Scientist: The target is the SUI1 domain-containing protein from Papaver.

Target sequence: MLDELNLRLSFGDDPFGEKDNFSGKRAAKSKGTYVHLRIHKRKGKRCLTTVEGLNPELNLENILKEFKKSFCCNGNVAQDKELGKVIQLQGDQRKNVLDSLVRAGVSDKEDIKIHGY

Starting minibinder: SSEEEEEELSEEEREARRERFKKRYREEKEAAFKELQEAAKTLSDAELRDIILDALLDMWDLLAELPDEKDKEKYNDEINKVYQEMLAIVEARQ

Folding the sequences together gives this model.
């Protein structure tokens, strides 16, 4: 509920839900830009979920806060030289992140790739 | 003999938890850097990133011992900086 408002304000790209699809502007919402959800399994049943490819103009710190609260987990926003900002979450949060991003309208389900099955 | 009945922690108990955490966190951090620096002499980037992820998870597990959310937030920020420092070791070897 409250998460949707914060995420929508962070988009900034489509204020009225109407899109000006003239040539040359599709790069801002490129279809080739996916959100990638990966799991990194470690010893002792511990694991870490990474969220890659979120629009860097989004307020990732607020998104992280909502994830930590909603999923009851630790997490960080880390800067990666090649991937940009990456959200890291304790545990296997891939399903929770997918559901949250889709519900908030941040991404369509088809634009999210889940890895590590 | 008295007993602890509630979840309420005295200030003395809170400070003891903070001191125990600080000691364990320093030990985990120092051990992680030592392991990473030695491993960086021979192991691949992928293997080094595994070491860094294990260290991150170890330090995150310690956060549960802190009595206050403000302390958890403070040390979570520190852990993120430590994570970046460990990544810098990988980058510095080439």
């Amino acid at each position: 509920m409250l998460d949707e408002l914060n995420l929508r304000l962070s988009f900034g790209d489509d204020p009225f839900g109407e899109k000006d699809n003239f040539s040359g502007k599709r790069a801002a919402k490129s279809k080739g830009t996916y959100v990638h959800l990966r799991i990194h399994k470690r010893k002792g049943k511990r694991c870490l979920t990474t969220v890659e490819g979120l629009n860097p103009e989004l307020n990732l710190e607020n998104i992280l806060k909502e994830f930590k609260k909603s999923f009851c987990c630790n997490g960080n926003v880390a800067q990666d030289k090649e991937l940009g900002k990456v959200i890291q979450l304790q545990g296997d949060q891939r399903k929770n992140v997918l559901d949250s991003l889709v519900r908030a309208g941040v991404s369509d389900k088809e634009d999210i790739k889940i890895h590590g099955y | 003999s008295s007993e602890e009945e509630e979840e309420e922690l005295s200030e003395e108990e809170r400070e003891a938890r903070r001191e125990r955490f600080k000691k364990r966190y320093r030990e985990e951090k120092e051990a992680a850097f030592k392991e990473l620096q030695e491993a960086a002499k021979t192991l691949s980037d992928a293997e080094l990133r595994d070491i860094i992820l294990d260290a991150l998870l170890d330090m995150w597990d310690l956060l549960a011992e802190l009595p206050d959310e403000k302390d958890k937030e403070k040390y979570n920020d520190e852990i993120n900086k430590v994570y970046q420092e460990m990544l810098a070791i990988v980058e510095a070897r080439q």

Colleague: The structures and binding effects are plausible, but all are computed rather than measured.

Scientist: What happens with alanine in place of Ile52 and phenylalanine in place of Trp60, in the binder's second helix?

Colleague: Predicted binding is reduced. Position 52 makes no steady target contact either way. Phenylalanine keeps tryptophan's contacts with target Asn74, Gly75 and Gln90 but loses Leu48, Asn76, Gln88 and Leu89, so the smaller ring may underfill this surface.

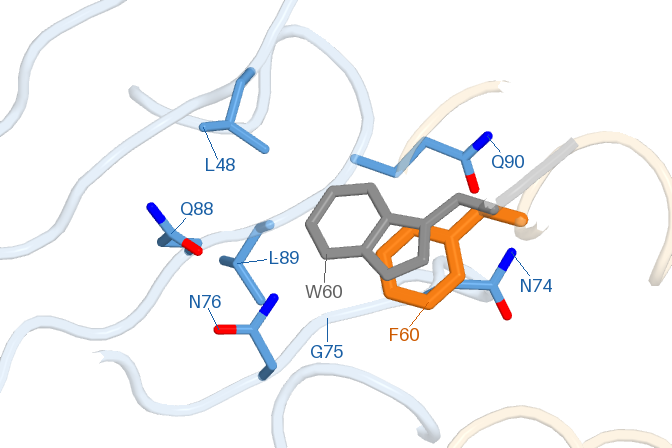
Phenylalanine (orange) in place of Trp60 (gray), with target residues including Leu48, Asn74 and Gln90 in blue. Here and below, any dashes link polar atoms that lie close in one sampled model; some don't hold up in repeat predictions, and the text doesn't count them.

Scientist: And isoleucine in place of Leu53, with arginine in place of Leu57, on that helix?

Colleague: Predicted affinity is much lower, with no reliable pose. In the baseline, Leu53 rests against target His40 and Leu48, and Leu57 against Arg42, Arg46 and Cys47. Another positive charge beside those arginines could be repelled.

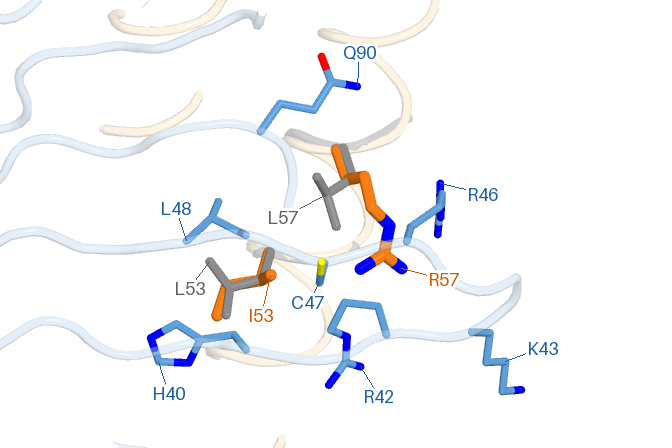
Isoleucine and arginine at binder positions 53 and 57, overlaid on the baseline pose near target His40, Arg42 and Arg46.

Scientist: What about lysines in place of Asp54 and Leu63, also in the second helix?

Colleague: This variant is predicted to bind far worse, and its placement is uncertain. Asp54 forms a salt bridge with target Arg42, while Leu63 only grazes target Asn74. Charge reversal at 54 is a plausible cause.

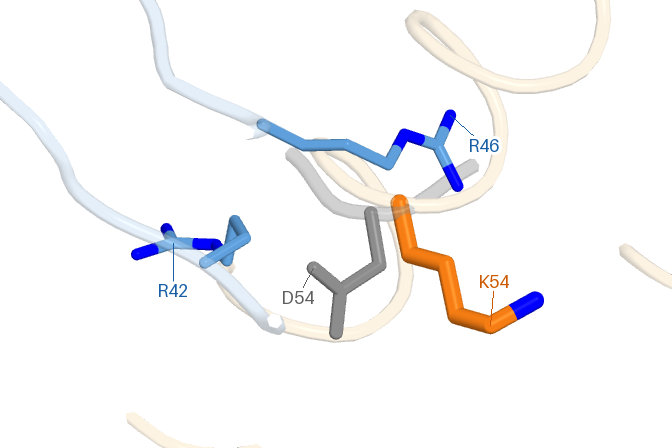
Lysine in place of Asp54, with target Arg42 and Arg46.

Scientist: Suppose we put serine in place of Asp54 and, in the third helix, arginine in place of Asn80?

Colleague: Predicted binding is improved, making this the baseline. Serine touches target Arg42 without the salt bridge. Arginine keeps asparagine's contact with target Asn76 but loses its hydrogen bond to the Val77 backbone. Elsewhere, binder Arg49 gains a salt bridge with target Asp80, and binder Glu91 meets target Lys81. Those gains may outweigh the losses.

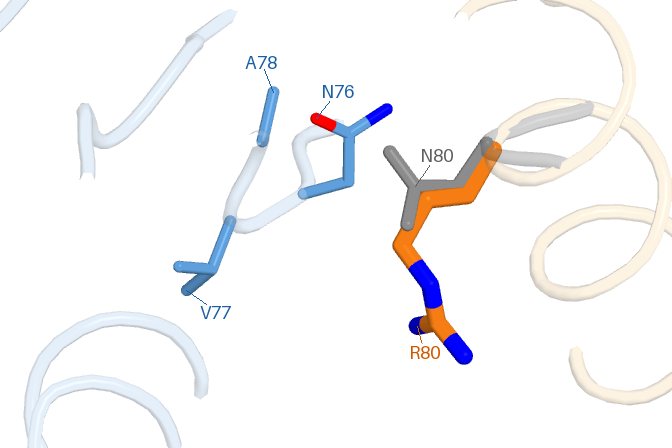
Arginine in place of Asn80, with target Asn76, Val77 and Ala78.

Scientist: How about threonine in place of Leu57 and isoleucine in place of neighboring Asp58?

Colleague: Predicted affinity falls sharply, and no dependable pose emerges. The variant gives up leucine's packing against target Arg42 and Arg46, and aspartate's salt bridges to both. Two beta-branched residues may also destabilize the helix.

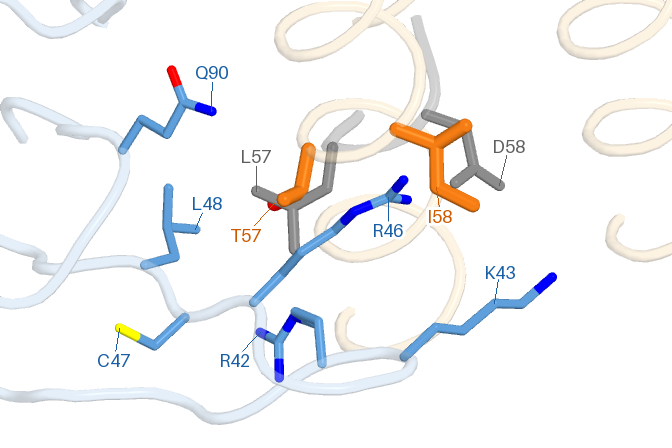
Threonine and isoleucine at binder positions 57 and 58, with target Arg42 and Arg46.

Scientist: What do tyrosines in place of Trp60 and Leu63 do?

Colleague: Predicted binding is greatly reduced, with the pose unresolved. Tyrosine may not reproduce tryptophan's broad packing, including target Leu48 and Gln88, though added bulk at the peripheral position 63 could also matter.

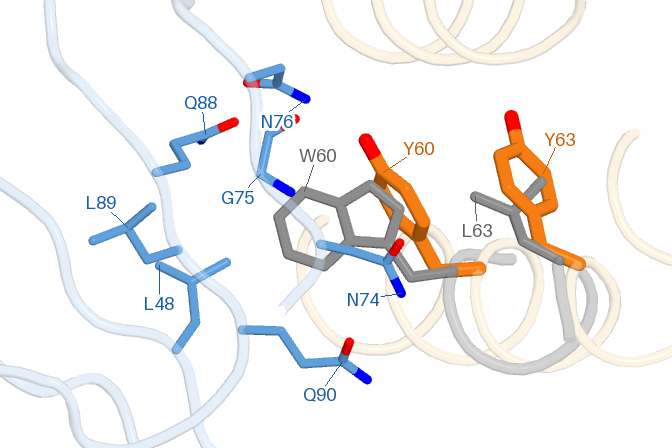
Tyrosines at binder positions 60 and 63, overlaid on the baseline pose near target Leu48, Asn74 and Gln88.

Scientist: And histidine in place of Trp60, with tryptophan in place of Gln84 in the third helix?

Colleague: The variant is predicted to bind much worse and has no trustworthy pose. Histidine offers less packing surface, and the other mutation removes the glutamine that hydrogen-bonds to the backbone of target Gln79. Either could be costly.

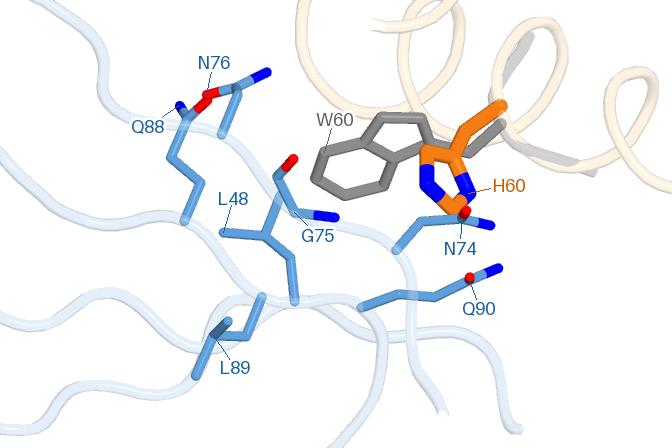
Histidine in place of Trp60, overlaid on the baseline pose near target Leu48, Asn74 and Gln90.

Scientist: What about leucine in place of Arg49 and glutamine in place of Ser54, in the second helix?

Colleague: Predicted affinity is far lower. Glutamine touches target Arg42 as serine does, but Leu49 only brushes it and cannot replace the salt bridge to target Asp80. That lost charge pair is the likelier explanation.

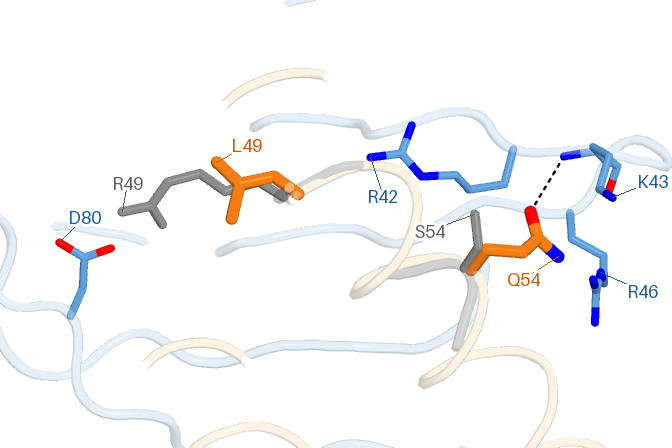
Leucine and glutamine at binder positions 49 and 54, with target Arg42 and Asp80.

Scientist: And aspartate in place of Ser54, with glutamine in place of Glu91 in the third helix?

Colleague: Predicted binding is essentially unchanged, so the baseline stays. Aspartate forms salt bridges with target Arg42 and Arg46, and glutamine keeps the contact with target Lys81. Binder Arg80 gains a hydrogen bond to target Asn76, while binder Leu56 loses target Leu48. These shifts may cancel.

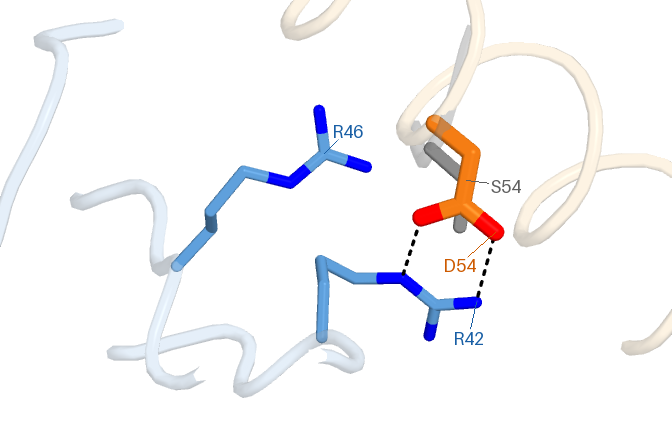
Aspartate in place of Ser54, with target Arg42 and Arg46.

Scientist: How do lysine in place of Leu56 and proline in place of Leu63 fare?

Colleague: Predicted binding is severely reduced, without a credible pose. Lysine puts a charge where leucine meets the target's hydrophobic Leu48, and proline could disrupt the second helix.

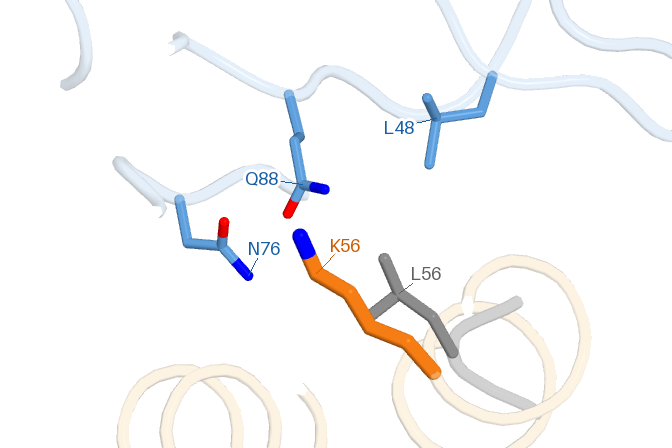
Lysine in place of Leu56, overlaid on the baseline pose near target Leu48 and Gln88.

Scientist: What of tryptophan in place of Ser54 and lysine in place of Trp60?

Colleague: Predicted affinity drops steeply, and the arrangement is uncertain. A flexible, charged lysine probably cannot replace the broad ring at 60, and the new tryptophan might crowd target Arg42.

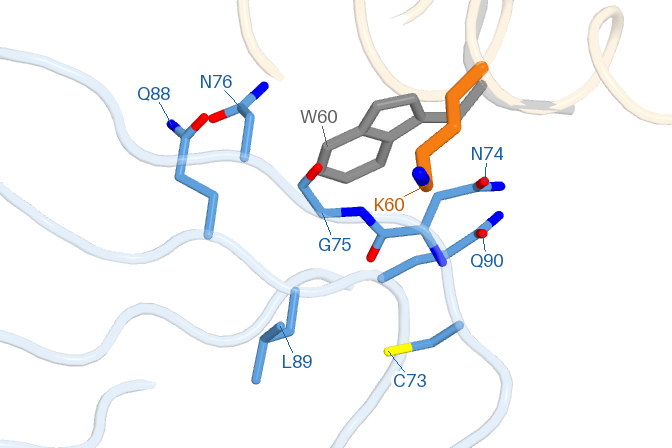
Lysine in place of Trp60, overlaid on the baseline pose near target Asn74, Gln88 and Gln90.

Scientist: And asparagine in place of Leu57, with tyrosine in place of Arg80?

Colleague: This one is predicted to bind far worse, with no settled pose. Polar asparagine may pack poorly along the hydrocarbon stems of target Arg42 and Arg46, where leucine lies. Tyrosine's effect, replacing a contact with target Asn76, cannot be separated out.

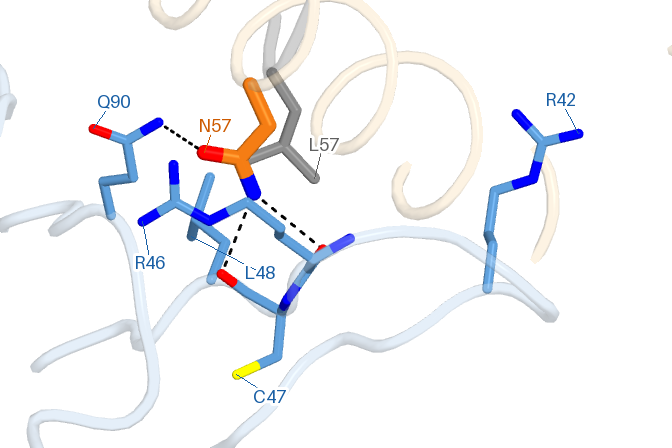
Asparagine in place of Leu57, with target Arg42, Arg46 and Cys47.

Scientist: What about leucine in place of Ala40, in the first helix, with aspartate in place of Ser54?

Colleague: Predicted affinity is higher, and both mutations enter the baseline. Aspartate restores the salt bridge to target Arg42, and binder Arg80 hydrogen-bonds to target Asn76, although binder Leu56, Trp60 and Asn76 each lose a contact. Position 40 has no steady target contact before or after. Since aspartate brought no net gain alongside Gln91, leucine may help within the binder, but the contacts don't establish that.

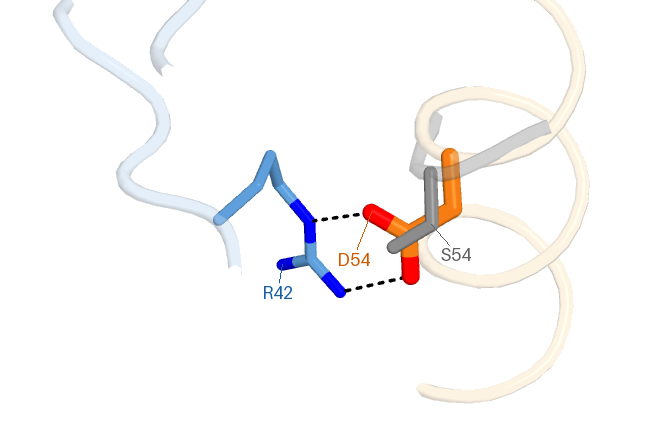
Aspartate in place of Ser54, with target Arg42.

Scientist: And glycine in place of Arg80, with glutamine in place of Glu91?

Colleague: Predicted binding is improved, so this becomes the baseline. Glutamate sits near the like-charged target Asp80, whereas glutamine hydrogen-bonds to it and keeps the bond to the Lys81 backbone. Glycine gives up arginine's salt bridge to target Glu61 and hydrogen bond to target Asn76. Meanwhile, binder Glu73 pairs with target Lys68, binder Asn76 bonds to target Asn74, and Trp60 trades target Asn76 for Leu89. Less repulsion and a shifted fit may both help, as Gln91's earlier pairing gave no gain.

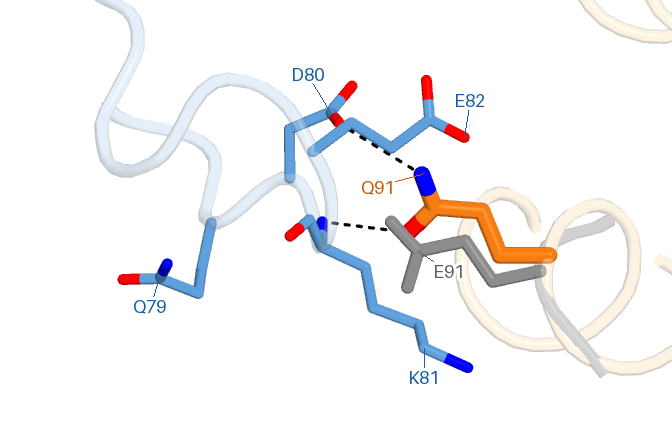
Glutamine in place of Glu91, with target Asp80 and Lys81.

Scientist: What about isoleucine in place of Leu53 and, in the third helix, alanine in place of Glu69?

Colleague: Predicted affinity is about the same, and the baseline stands. Isoleucine keeps the packing against target His40 and Leu48 and adds Arg42, while position 69 makes no steady target contact. This tolerance points toward Arg57 as the problem in the earlier isoleucine variant.

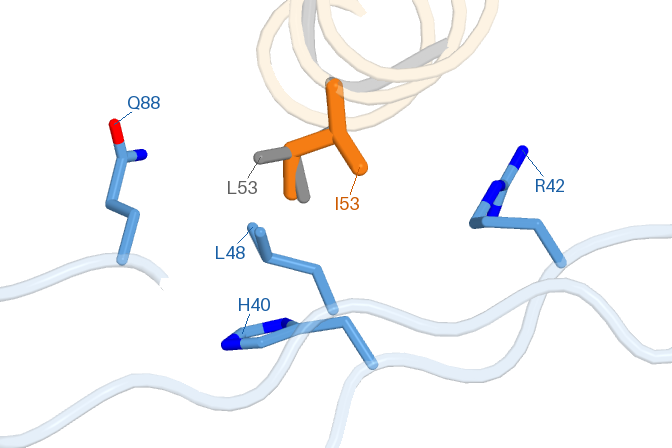
Isoleucine in place of Leu53, with target His40, Arg42 and Leu48.

Scientist: And histidine in place of Leu57, with serine in place of Gln84?

Colleague: Predicted binding is strongly reduced. Histidine keeps leucine's contacts and adds a hydrogen bond to the target Cys47 backbone, but serine loses the bond to target Gln79 and only skims Val77. Binder Asp54 gains target Lys43, while Leu53 loses target His40 and Trp60 loses Gln88. The new contacts apparently cannot compensate.

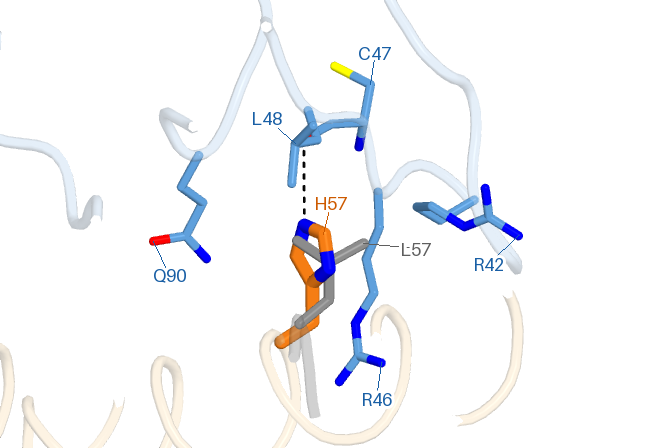
Histidine in place of Leu57, with target Arg42, Arg46 and Cys47.

Scientist: Which design is best overall?

Colleague: The baseline carrying Leu40, Gly80 and Gln91, with the original Asp54 restored. It is predicted to bind far better than the start, with a confidently modelled interface.

Final sequence: SSEEEEEELSEEEREARRERFKKRYREEKEAAFKELQEALKTLSDAELRDIILDALLDMWDLLAELPDEKDKEKYNDEIGKVYQEMLAIVQARQ

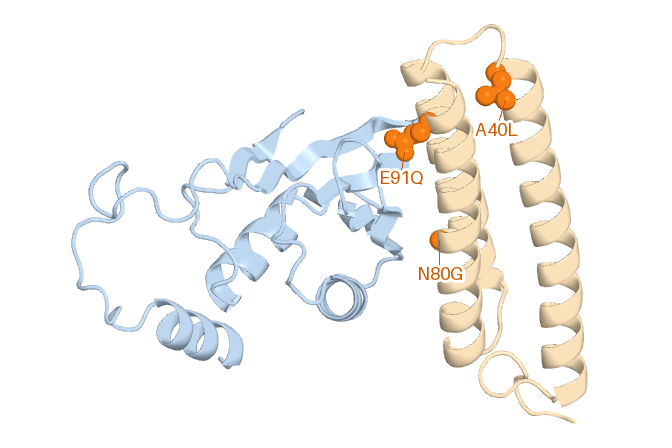
The final complex, with the target pale blue, the binder pale orange and side chains differing from the start as orange spheres.

Scientist: So what does this target want from a binder?

Colleague: The predictions favor hydrophobic side chains against its strands: Trp60, Leu57, and leucine or isoleucine at 53. Around them, binder Asp50, Asp54, Asp58 and Asp61 pair with target Arg42 and Arg46, though serine is tolerated at 54. Target Asp80 suits Arg49 and a neutral Gln91. On the third helix, Glu73 pairs with target Lys68, Tyr83 bonds to target Gln88, and Gln84 to the target Gln79 backbone.

The predictions disfavor smaller side chains at 60, polar ones at 57, positive charge facing the target's arginines, loss of Arg49, and proline within the second helix. Because the mutations come in pairs, each of these preferences remains an inference.